The target is a phage portal protein from the Stutzerimonas stutzeri group, or possibly one domain of it.

Target sequence: MEELAFKLIRYTPIRGSMLTEIDNQVAHRAFVIAGEKAKSGELPKSIVRQEAMSMKACLMSLVCRVMTGLSASEWRAKIGRPIRDSLTADDLNQYSRAYDSALTMLAGGMTLSQIEAVLNQPYGNSVDPSDYIKTQAEVA

Starting nanobody sequence: QVQLQESGGGLVQAGGSLRLSCAASGNISSINFMGWYRQAPGKEREFVAGIYGGGTDYADSVKGRFTISRDNAKNTVYLQMNSLKPEDTAVYYCAAHDYYEDRFYWGQGTQVTVSS

Modelled complex:
């Protein structure tokens, strides 16, 4: 049991496990931020879940936009798969680092607009979509 | 930047109806929430009604009398106000929240006056 369980854990990609944990933390932080606006009376309580979900989706898309010049939806439309399922190991490593940095900035009270502006310095245009579009064109 | 244009206010007798409109323009890509707030003289601004994704919400004082709706093609939100009471007299403000900039946008307000 223990040896098989350890093999199954190691077989699960470490990148996937890390991204899931970052996803969970982003969702939690977005709920806190939207919830604070409801507590202050700025937003009704009923919208908190939708607002938090939109903030999380926007954060994920802005990381893609910073690194590639494409929103998450534009990437999917051009490449045919979600960015996380498309990237090489090296590019996915950089994606994960940028995303983790975005979580830290969100937890630090930065707006999504501010986070995108800051991420452009270390991560801007670090992935060229044309390297992935050529593979799509070969299939066609 | 988001611009909000309100219309539809006016003077009406108690028991009457008015319909307010709020047209949104500009970069509305990060707007989930649009709503109506009101401020009577000497009072703080209060939430009236809001509309978002798949839902609506109302202040208790207007439930059953006011209905909020949205025309997505025109980016316009409406507030149908029925069975109006003198207590509904206020300046009504349209608002939108931009979650990307973390910023509220407000209209200039439209006066609703309900006479007894």
């Amino acid at each position: 049991m223990e040896e098989l369980a350890f093999k199954l854990i190691r077989y699960t990609p470490i990148r996937g496990s890390m991204l899931t944990e970052i996803d969970n933390q982003v969702a939690h932080r977005a709920f806190v931020i939207a919830g604070e606006k409801a507590k202050s009376g700025e937003l009704p309580k009923s919208i908190v879940r939708q607002e938090a979900m939109s903030m999380k989706a926007c954060l994920m898309s802005l990381v893609c936009r910073v690194m590639t010049g494409l929103s998450a939806s534009e990437w999917r439309a051009k490449i045919g798969r979600p960015i996380r399922d498309s990237l090489t190991a090296d590019d996915l490593n950089q994606y994960s680092r940028a995303y983790d940095s975005a979580l830290t900035m969100l937890a630090g009270g930065m707006t999504l607009s501010q986070i995108e502006a800051v991420l452009n310095q270390p991560y801007g245009n670090s992935v060229d979509p044309s390297d992935y579009i050529k593979t799509q064109a070969e299939v066609a | 930047q988001v611009q909000l244009q309100e219309s539809g206010g006016g003077l009406v007798q108690a028991g009457g109806s008015l319909r307010l409109s709020c047209a949104a323009s500009g970069n509305i890509s990060s707007i989930n929430f649009m709503g109506w707030y009101r401020q009577a003289p000497g009072k703080e601004r209060e939430f009236v009604a809001g509309i978002y994704g798949g839902g609506t919400d109302y202040a208790d004082s207007v439930k059953g009398r006011f209905t909020i709706s949205r025309d997505n093609a025109k980016n316009t939100v409406y507030l149908q106000m029925n069975s109006l009471k003198p207590e509904d007299t206020a300046v009504y403000y349209c608002a939108a929240h931009d979650y990307y900039e973390d910023r509220f946008y407000w209209g200039q307000g439209t006066q609703v006056t309900v006479s007894s």

The site spans helical target residues from I33 to R65, including a loop at G41–P44, and a second patch from T111 to E116. Numbering runs sequentially along each chain rather than following an antibody scheme. All structures and binding outcomes here are computational predictions, not measurements.

Each design mutates the binder and is compared with the incumbent, the best design so far, which is initially the starting nanobody.

## Design 1: position 52

Q: If I introduce Y52→L in CDR2, does predicted binding go down?

A: Yes, it drops sharply. The tyrosine hydrogen-bonds to target S46 and rests against S46 and I47. Leucine, with no hydroxyl, leaves S46 and lies against target I47, Q50 and E51. Binder N32 also loses its hydrogen bond to target E51. Which change matters most is unclear, and Y52 stays.

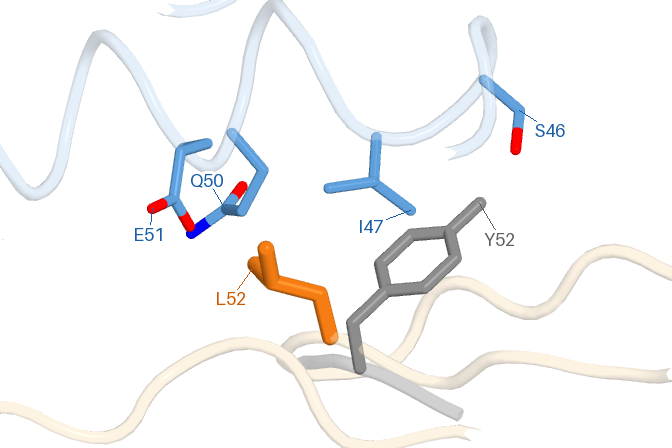
Y52→L near target S46, I47, Q50 and E51, with the old side chain gray, the new one orange and target residues blue. The close-ups each come from a single predicted structure, whose polar contacts are dashed; the discussion ignores those that don't recur across predictions.

## Design 2: position 104

Q: If we introduce F104→T in CDR3, should we expect the binder to improve?

A: Yes, improvement is expected. Phenylalanine lies against target E42 and L43. Threonine gives up L43 but adds a hydrogen bond to E42, suggesting that a small polar side chain suits this acidic neighbor. Binder Y52 loses its contacts with target S46, so those appear dispensable. This design becomes the incumbent.

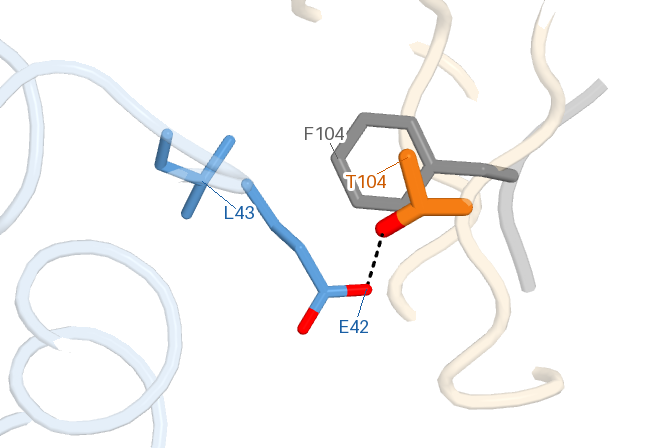
F104→T beside target E42 and L43.

## Design 3: positions 33, 52 and 97

Q: Is the binder predicted to bind better with F33→Y in CDR1, Y52→V and H97→W in CDR3?

A: Yes, better. Histidine touches only target K37 and L43, while tryptophan also reaches I33, A34, E51 and M55. Its broad ring plausibly covers more nonpolar surface. Y33 keeps target L43, P44 and I47 and adds E51.

V52 retains target I47 and Q50 but lacks the hydrogen bonds that Y52 makes to Q50 and E51 after design 2. Binder Y99 also leaves target E51, and binder D102 leaves target T111. No mutation can take sole credit, and all three join T104 in the new incumbent.

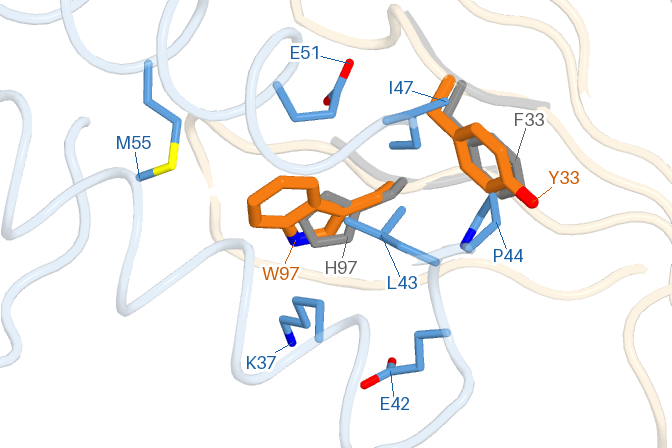
H97→W and F33→Y among target K37, L43, P44, I47, E51 and M55.

## Design 4: position 100

Q: If I make Y100→F in CDR3, does predicted binding fall?

A: No, it holds about steady. Both rings sit against target C58, L112 and S113, and the backbone hydrogen bonds to L112 and S113 survive. Only the hydrogen bond to target E116 goes, so the hydroxyl seems to add little. The incumbent keeps Y100.

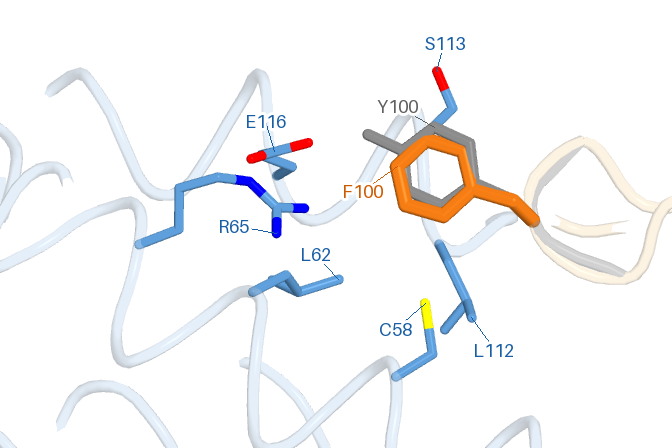
Y100→F near target C58, L112, S113 and E116.

## Design 5: positions 33, 97 and 100

Q: With Y33→F, W97→L and Y100→H, should we expect an improvement?

A: No, expect a steep decline. The prediction finds no reliable placement for the binder, so there are no new contacts to read. Shrinking the side chains at 97 and 100 may weaken two patches at once, but the effects cannot be separated. The incumbent stands.

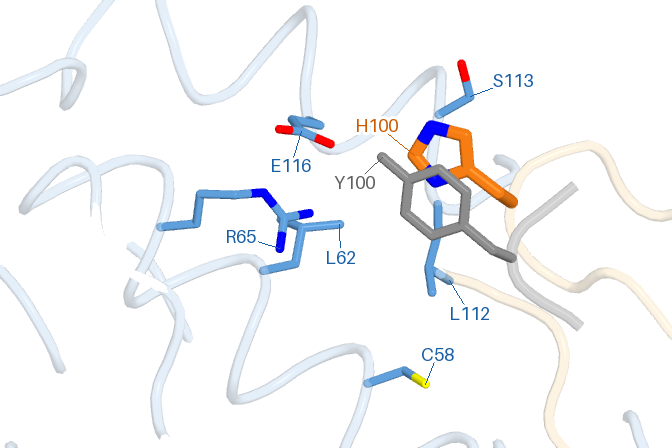
Y100→H with target C58, L112, S113 and E116.

## Design 6: position 104

Q: Does T104→L give better predicted binding?

A: No, worse. Leucine still touches target E42 but cannot hydrogen-bond to it, and binder W97 loses contact with target I33. Threonine now outperforms both phenylalanine and leucine, which suggests that its hydroxyl is useful. T104 stays.

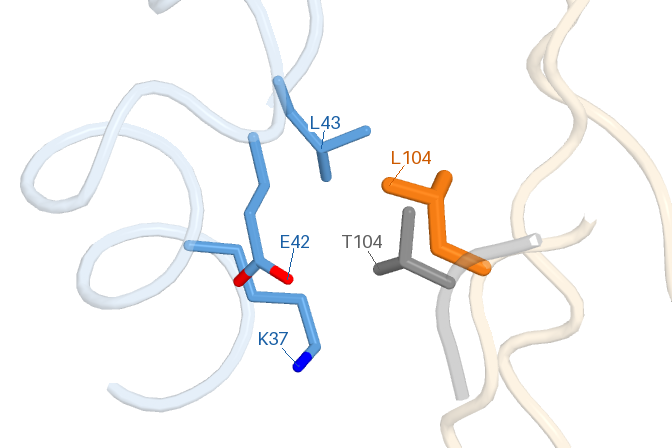
T104→L near target K37, E42 and L43.

## Design 7: positions 33, 52 and 100

Q: If I combine Y33→A, V52→P and Y100→F, does predicted binding go down?

A: Yes, it plunges, and the binder's position becomes uncertain. Y100→F is harmless alone, so suspicion falls on the other two. Alanine removes the ring that covers target L43, P44 and I47, while proline constrains the CDR2 backbone. None is carried forward.

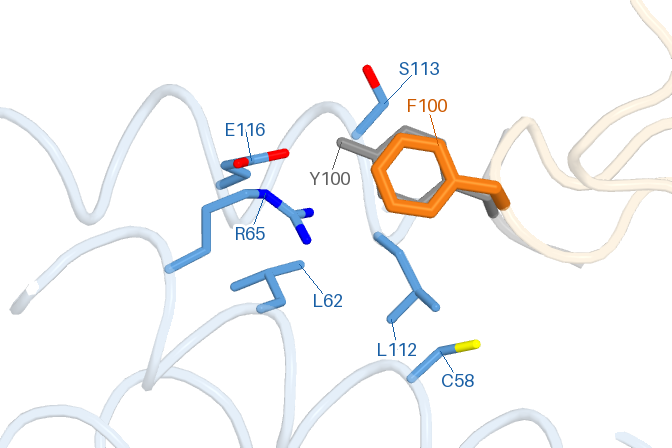
Y100→F with target C58, L62, R65, L112, S113 and E116.

## Design 8: positions 32, 97 and 99

Q: Should we expect the binder to improve with N32→K in CDR1 plus W97→N and Y99→G in CDR3?

A: No, expect a large decline. K32 only grazes target S54, where asparagine forms a hydrogen bond. N97 hydrogen-bonds to target E51 and keeps K37 and L43, but loses I33, A34 and M55. Glycine cannot replace Y99's packing against target S54, M55 and C58. The binder shifts, plausibly because two large rings are gone, and the incumbent remains.

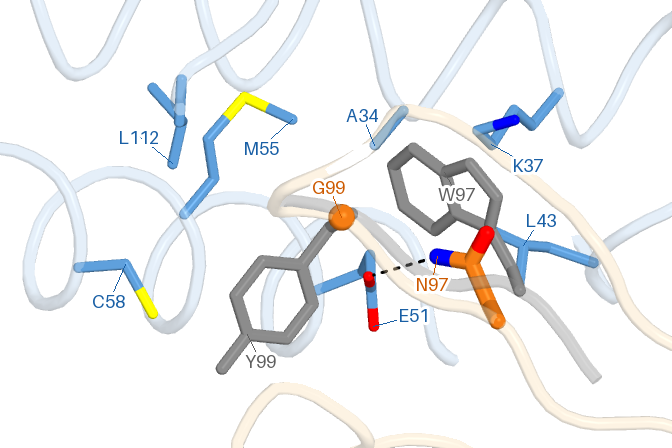
W97→N and Y99→G near target A34, K37, L43, E51, M55 and C58.

## Design 9: position 97

Q: Is binding predicted to be better with W97→G?

A: No, far worse. Glycine makes no stable contact where tryptophan spans the target from I33 to M55. Binder Y33 also loses target E51, and T104 no longer packs against target E42, although binder D102 regains target T111. This single mutation suggests that W97 anchors the interface and supports its neighbors. It stays.

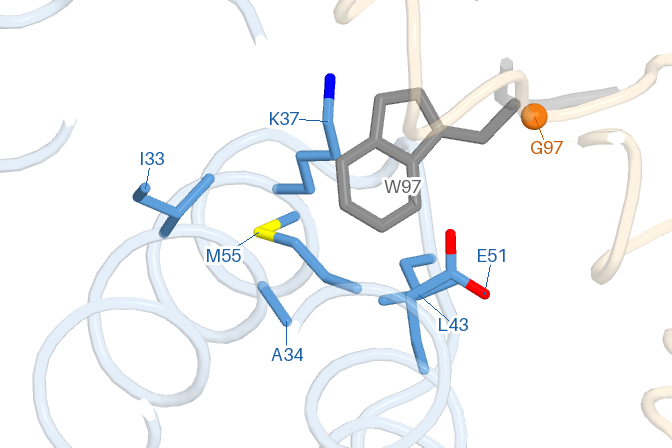
W97→G among target I33, A34, K37, L43, E51 and M55.

## Design 10: positions 33, 97 and 100

Q: If I introduce Y33→F, W97→R and Y100→G, does predicted binding drop?

A: Yes, steeply. The binder sits differently, with F33 only brushing target Q50 and S54. R97 forms a salt bridge with target E51 but loses tryptophan's packing. G100 hydrogen-bonds to target S113 through its backbone, with no ring to cover C58 and L112. One charge pair apparently cannot offset these losses, and the incumbent holds.

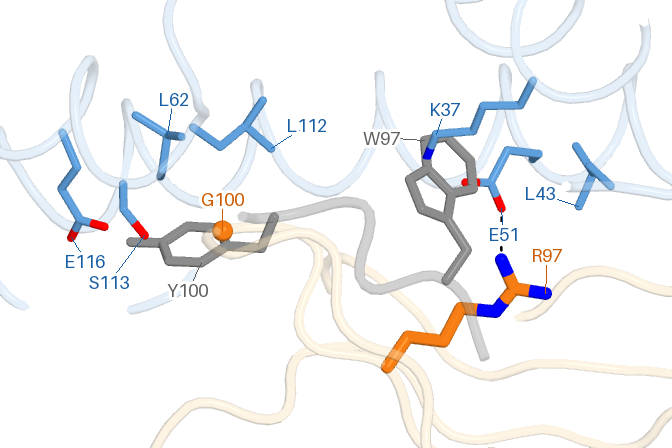
Y100→G and W97→R near target K37, L43, E51, L112 and S113.

## Design 11: position 32

Q: If we introduce N32→K alone, should we expect a gain?

A: No, expect no meaningful change. Lysine loses the hydrogen bond to target S54 and just skims E51 and S54. That bond seems minor, so the decline in design 8 probably comes from positions 97 and 99. The incumbent keeps N32.

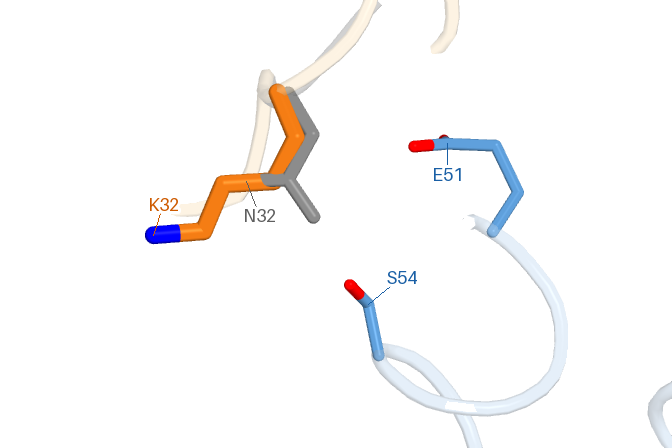
N32→K beside target E51 and S54.

## Design 12: positions 57, 99 and 102

Q: Does predicted binding improve with D57→R in CDR2 plus Y99→F and D102→E in CDR3?

A: No, it is much worse. R57 touches target S46 without aspartate's hydrogen bond, and F99 keeps target S54 and C58 but loses M55. E102 retains the negative charge, yet rests on target T111 instead of forming a salt bridge with K37. The binder shifts, and W97 loses target I33. Any of these could contribute, and none of the mutations is kept.

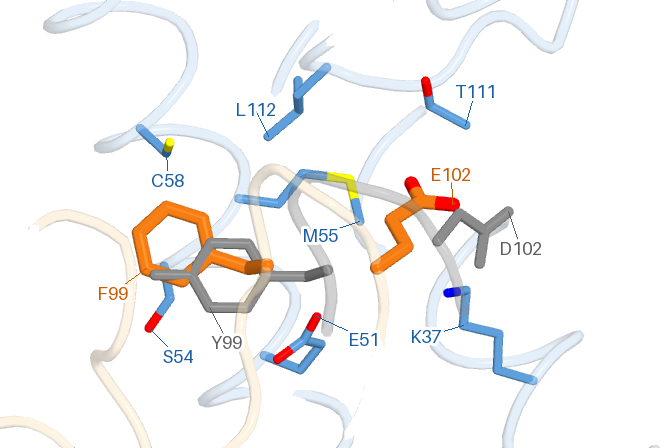
Y99→F and D102→E near target K37, S54, M55, C58 and T111.

## Design 13: positions 33, 100 and 102

Q: If I make Y33→R, Y100→K and D102→Y, does predicted binding fall?

A: Yes, heavily, and no dependable binding arrangement emerges. Charged chains replace two rings that face partly nonpolar surfaces, and tyrosine cannot form D102's salt bridge with target K37. These are plausible causes, though none is isolated. The incumbent is unchanged.

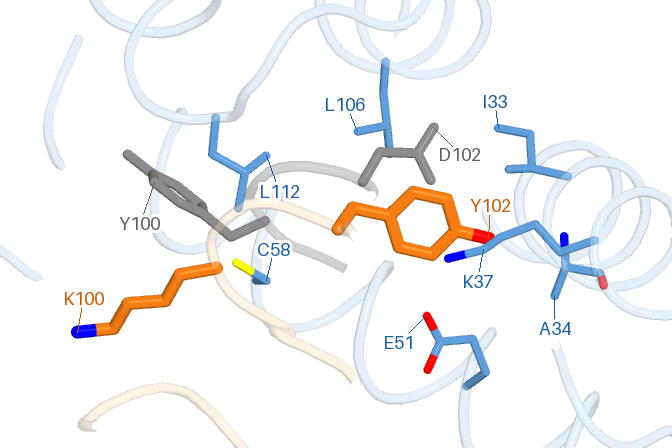
Y100→K and D102→Y with target K37, E51, C58 and L112.

## Design 14: position 52

Q: Should we expect V52→P by itself to improve the binder?

A: No, expect a decline. Proline touches target I47 and Q50 just as valine does, so the contacts offer no explanation. Its rigid backbone may suit CDR2 poorly. The drop is smaller than in design 7, hinting that Y33→A contributes there. V52 stays.

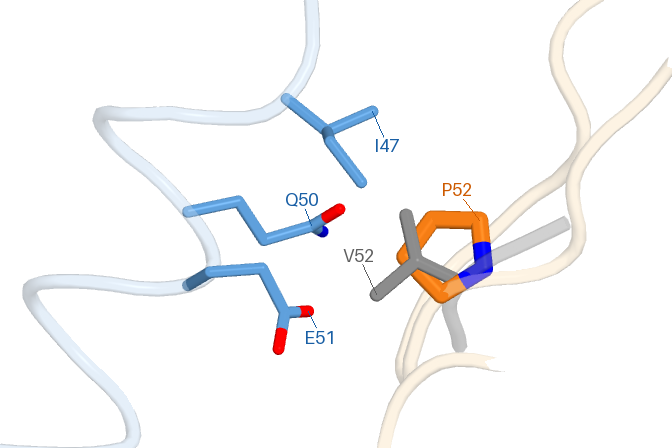
V52→P near target I47, Q50 and E51.

## Design 15: position 99

Q: Is the binder predicted to bind better with Y99→W?

A: No, far worse. Tryptophan keeps target S54, M55 and C58, reaches L112 and hydrogen-bonds to E51. Binder Y33 also gains a backbone hydrogen bond to target E51. These additions do not explain the decline, though the larger ring may fit awkwardly. Y99 stays.

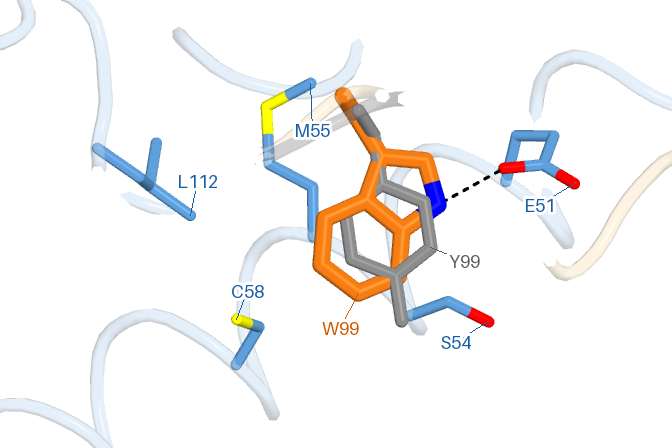
Y99→W among target E51, S54, M55, C58 and L112.

## Design 16: position 100

Q: If I introduce Y100→I, does predicted binding go down?

A: Yes, it drops. Isoleucine still touches target C58, L112 and S113, but loses the hydrogen bond to E116 and the backbone bond to S113. Phenylalanine gives up E116 without penalty, so an aromatic ring may matter by keeping the backbones aligned. Y100 stays.

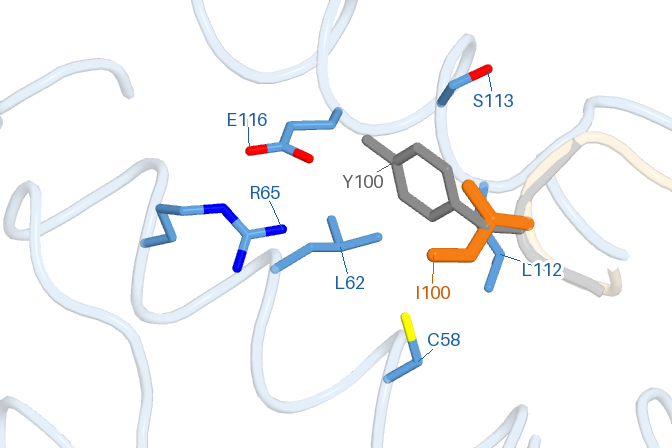
Y100→I near target C58, L112, S113 and E116.

## Design 17: positions 33, 97 and 99

Q: If we introduce Y33→W, W97→L and Y99→P, should we expect an improvement?

A: No, expect a sharp decline. W33 keeps target L43, P44 and I47 but loses E51. L97 no longer reaches target I33, A34 or M55, and P99 touches only M55. Binder N32 loses its hydrogen bond to target S54, and T104 its packing against target E42. Thinner packing is the likely cause, and the incumbent stands.

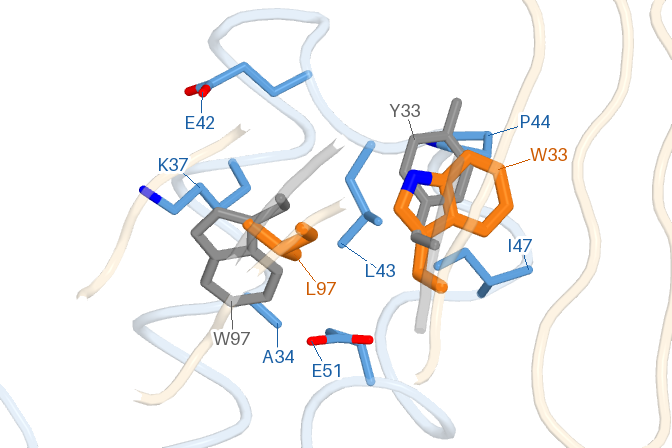
W97→L and Y33→W near target A34, K37, L43, P44, I47 and E51.

## What this target wants

The best overall is design 3, carrying F33→Y, Y52→V, H97→W and F104→T. It is predicted to bind far better than the starting nanobody, with a confidently modelled interface.

Final sequence: QVQLQESGGGLVQAGGSLRLSCAASGNISSINYMGWYRQAPGKEREFVAGIVGGGTDYADSVKGRFTISRDNAKNTVYLQMNSLKPEDTAVYYCAAWDYYEDRTYWGQGTQVTVSS

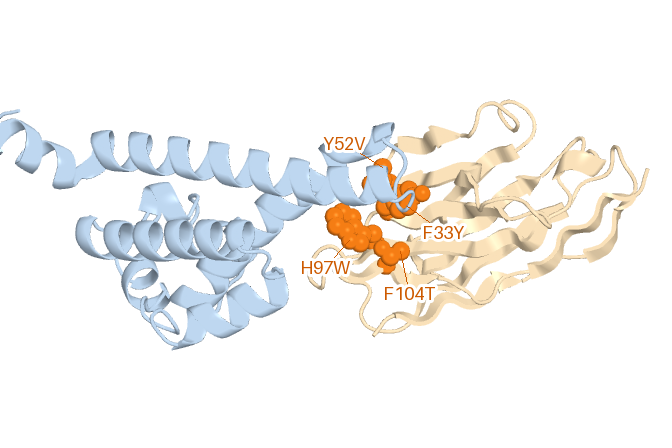
The final complex, with the target pale blue, the binder pale orange and side chains that differ from the start as orange spheres.

The predictions favor a binder built on aromatic side chains. Tryptophan at 97 covers the target surface around K37, L43 and M55. Tyrosine at 99 meets target S54, M55 and C58, and tyrosine or phenylalanine at 100 lies against target C58 and L112, with backbone bonds to L112 and S113. Y33 over target L43, P44 and I47, and V52 against I47, also belong to the best combination, although their individual benefits are not isolated.

Among polar contacts, the predictions favor threonine at binder position 104, bonded to target E42. The best design also keeps binder D102 paired with target K37 and binder D57 bonded to target S46, though neither is tested alone. Binder position 32 tolerates lysine.

The predictions argue against stripping away the aromatic rings, enlarging 99 to tryptophan, placing proline at 52 or using a nonpolar side chain at 104. Added hydrogen bonds or salt bridges to target E51 do not rescue the designs that make them, so preserving the fit of the rings looks like the better priority.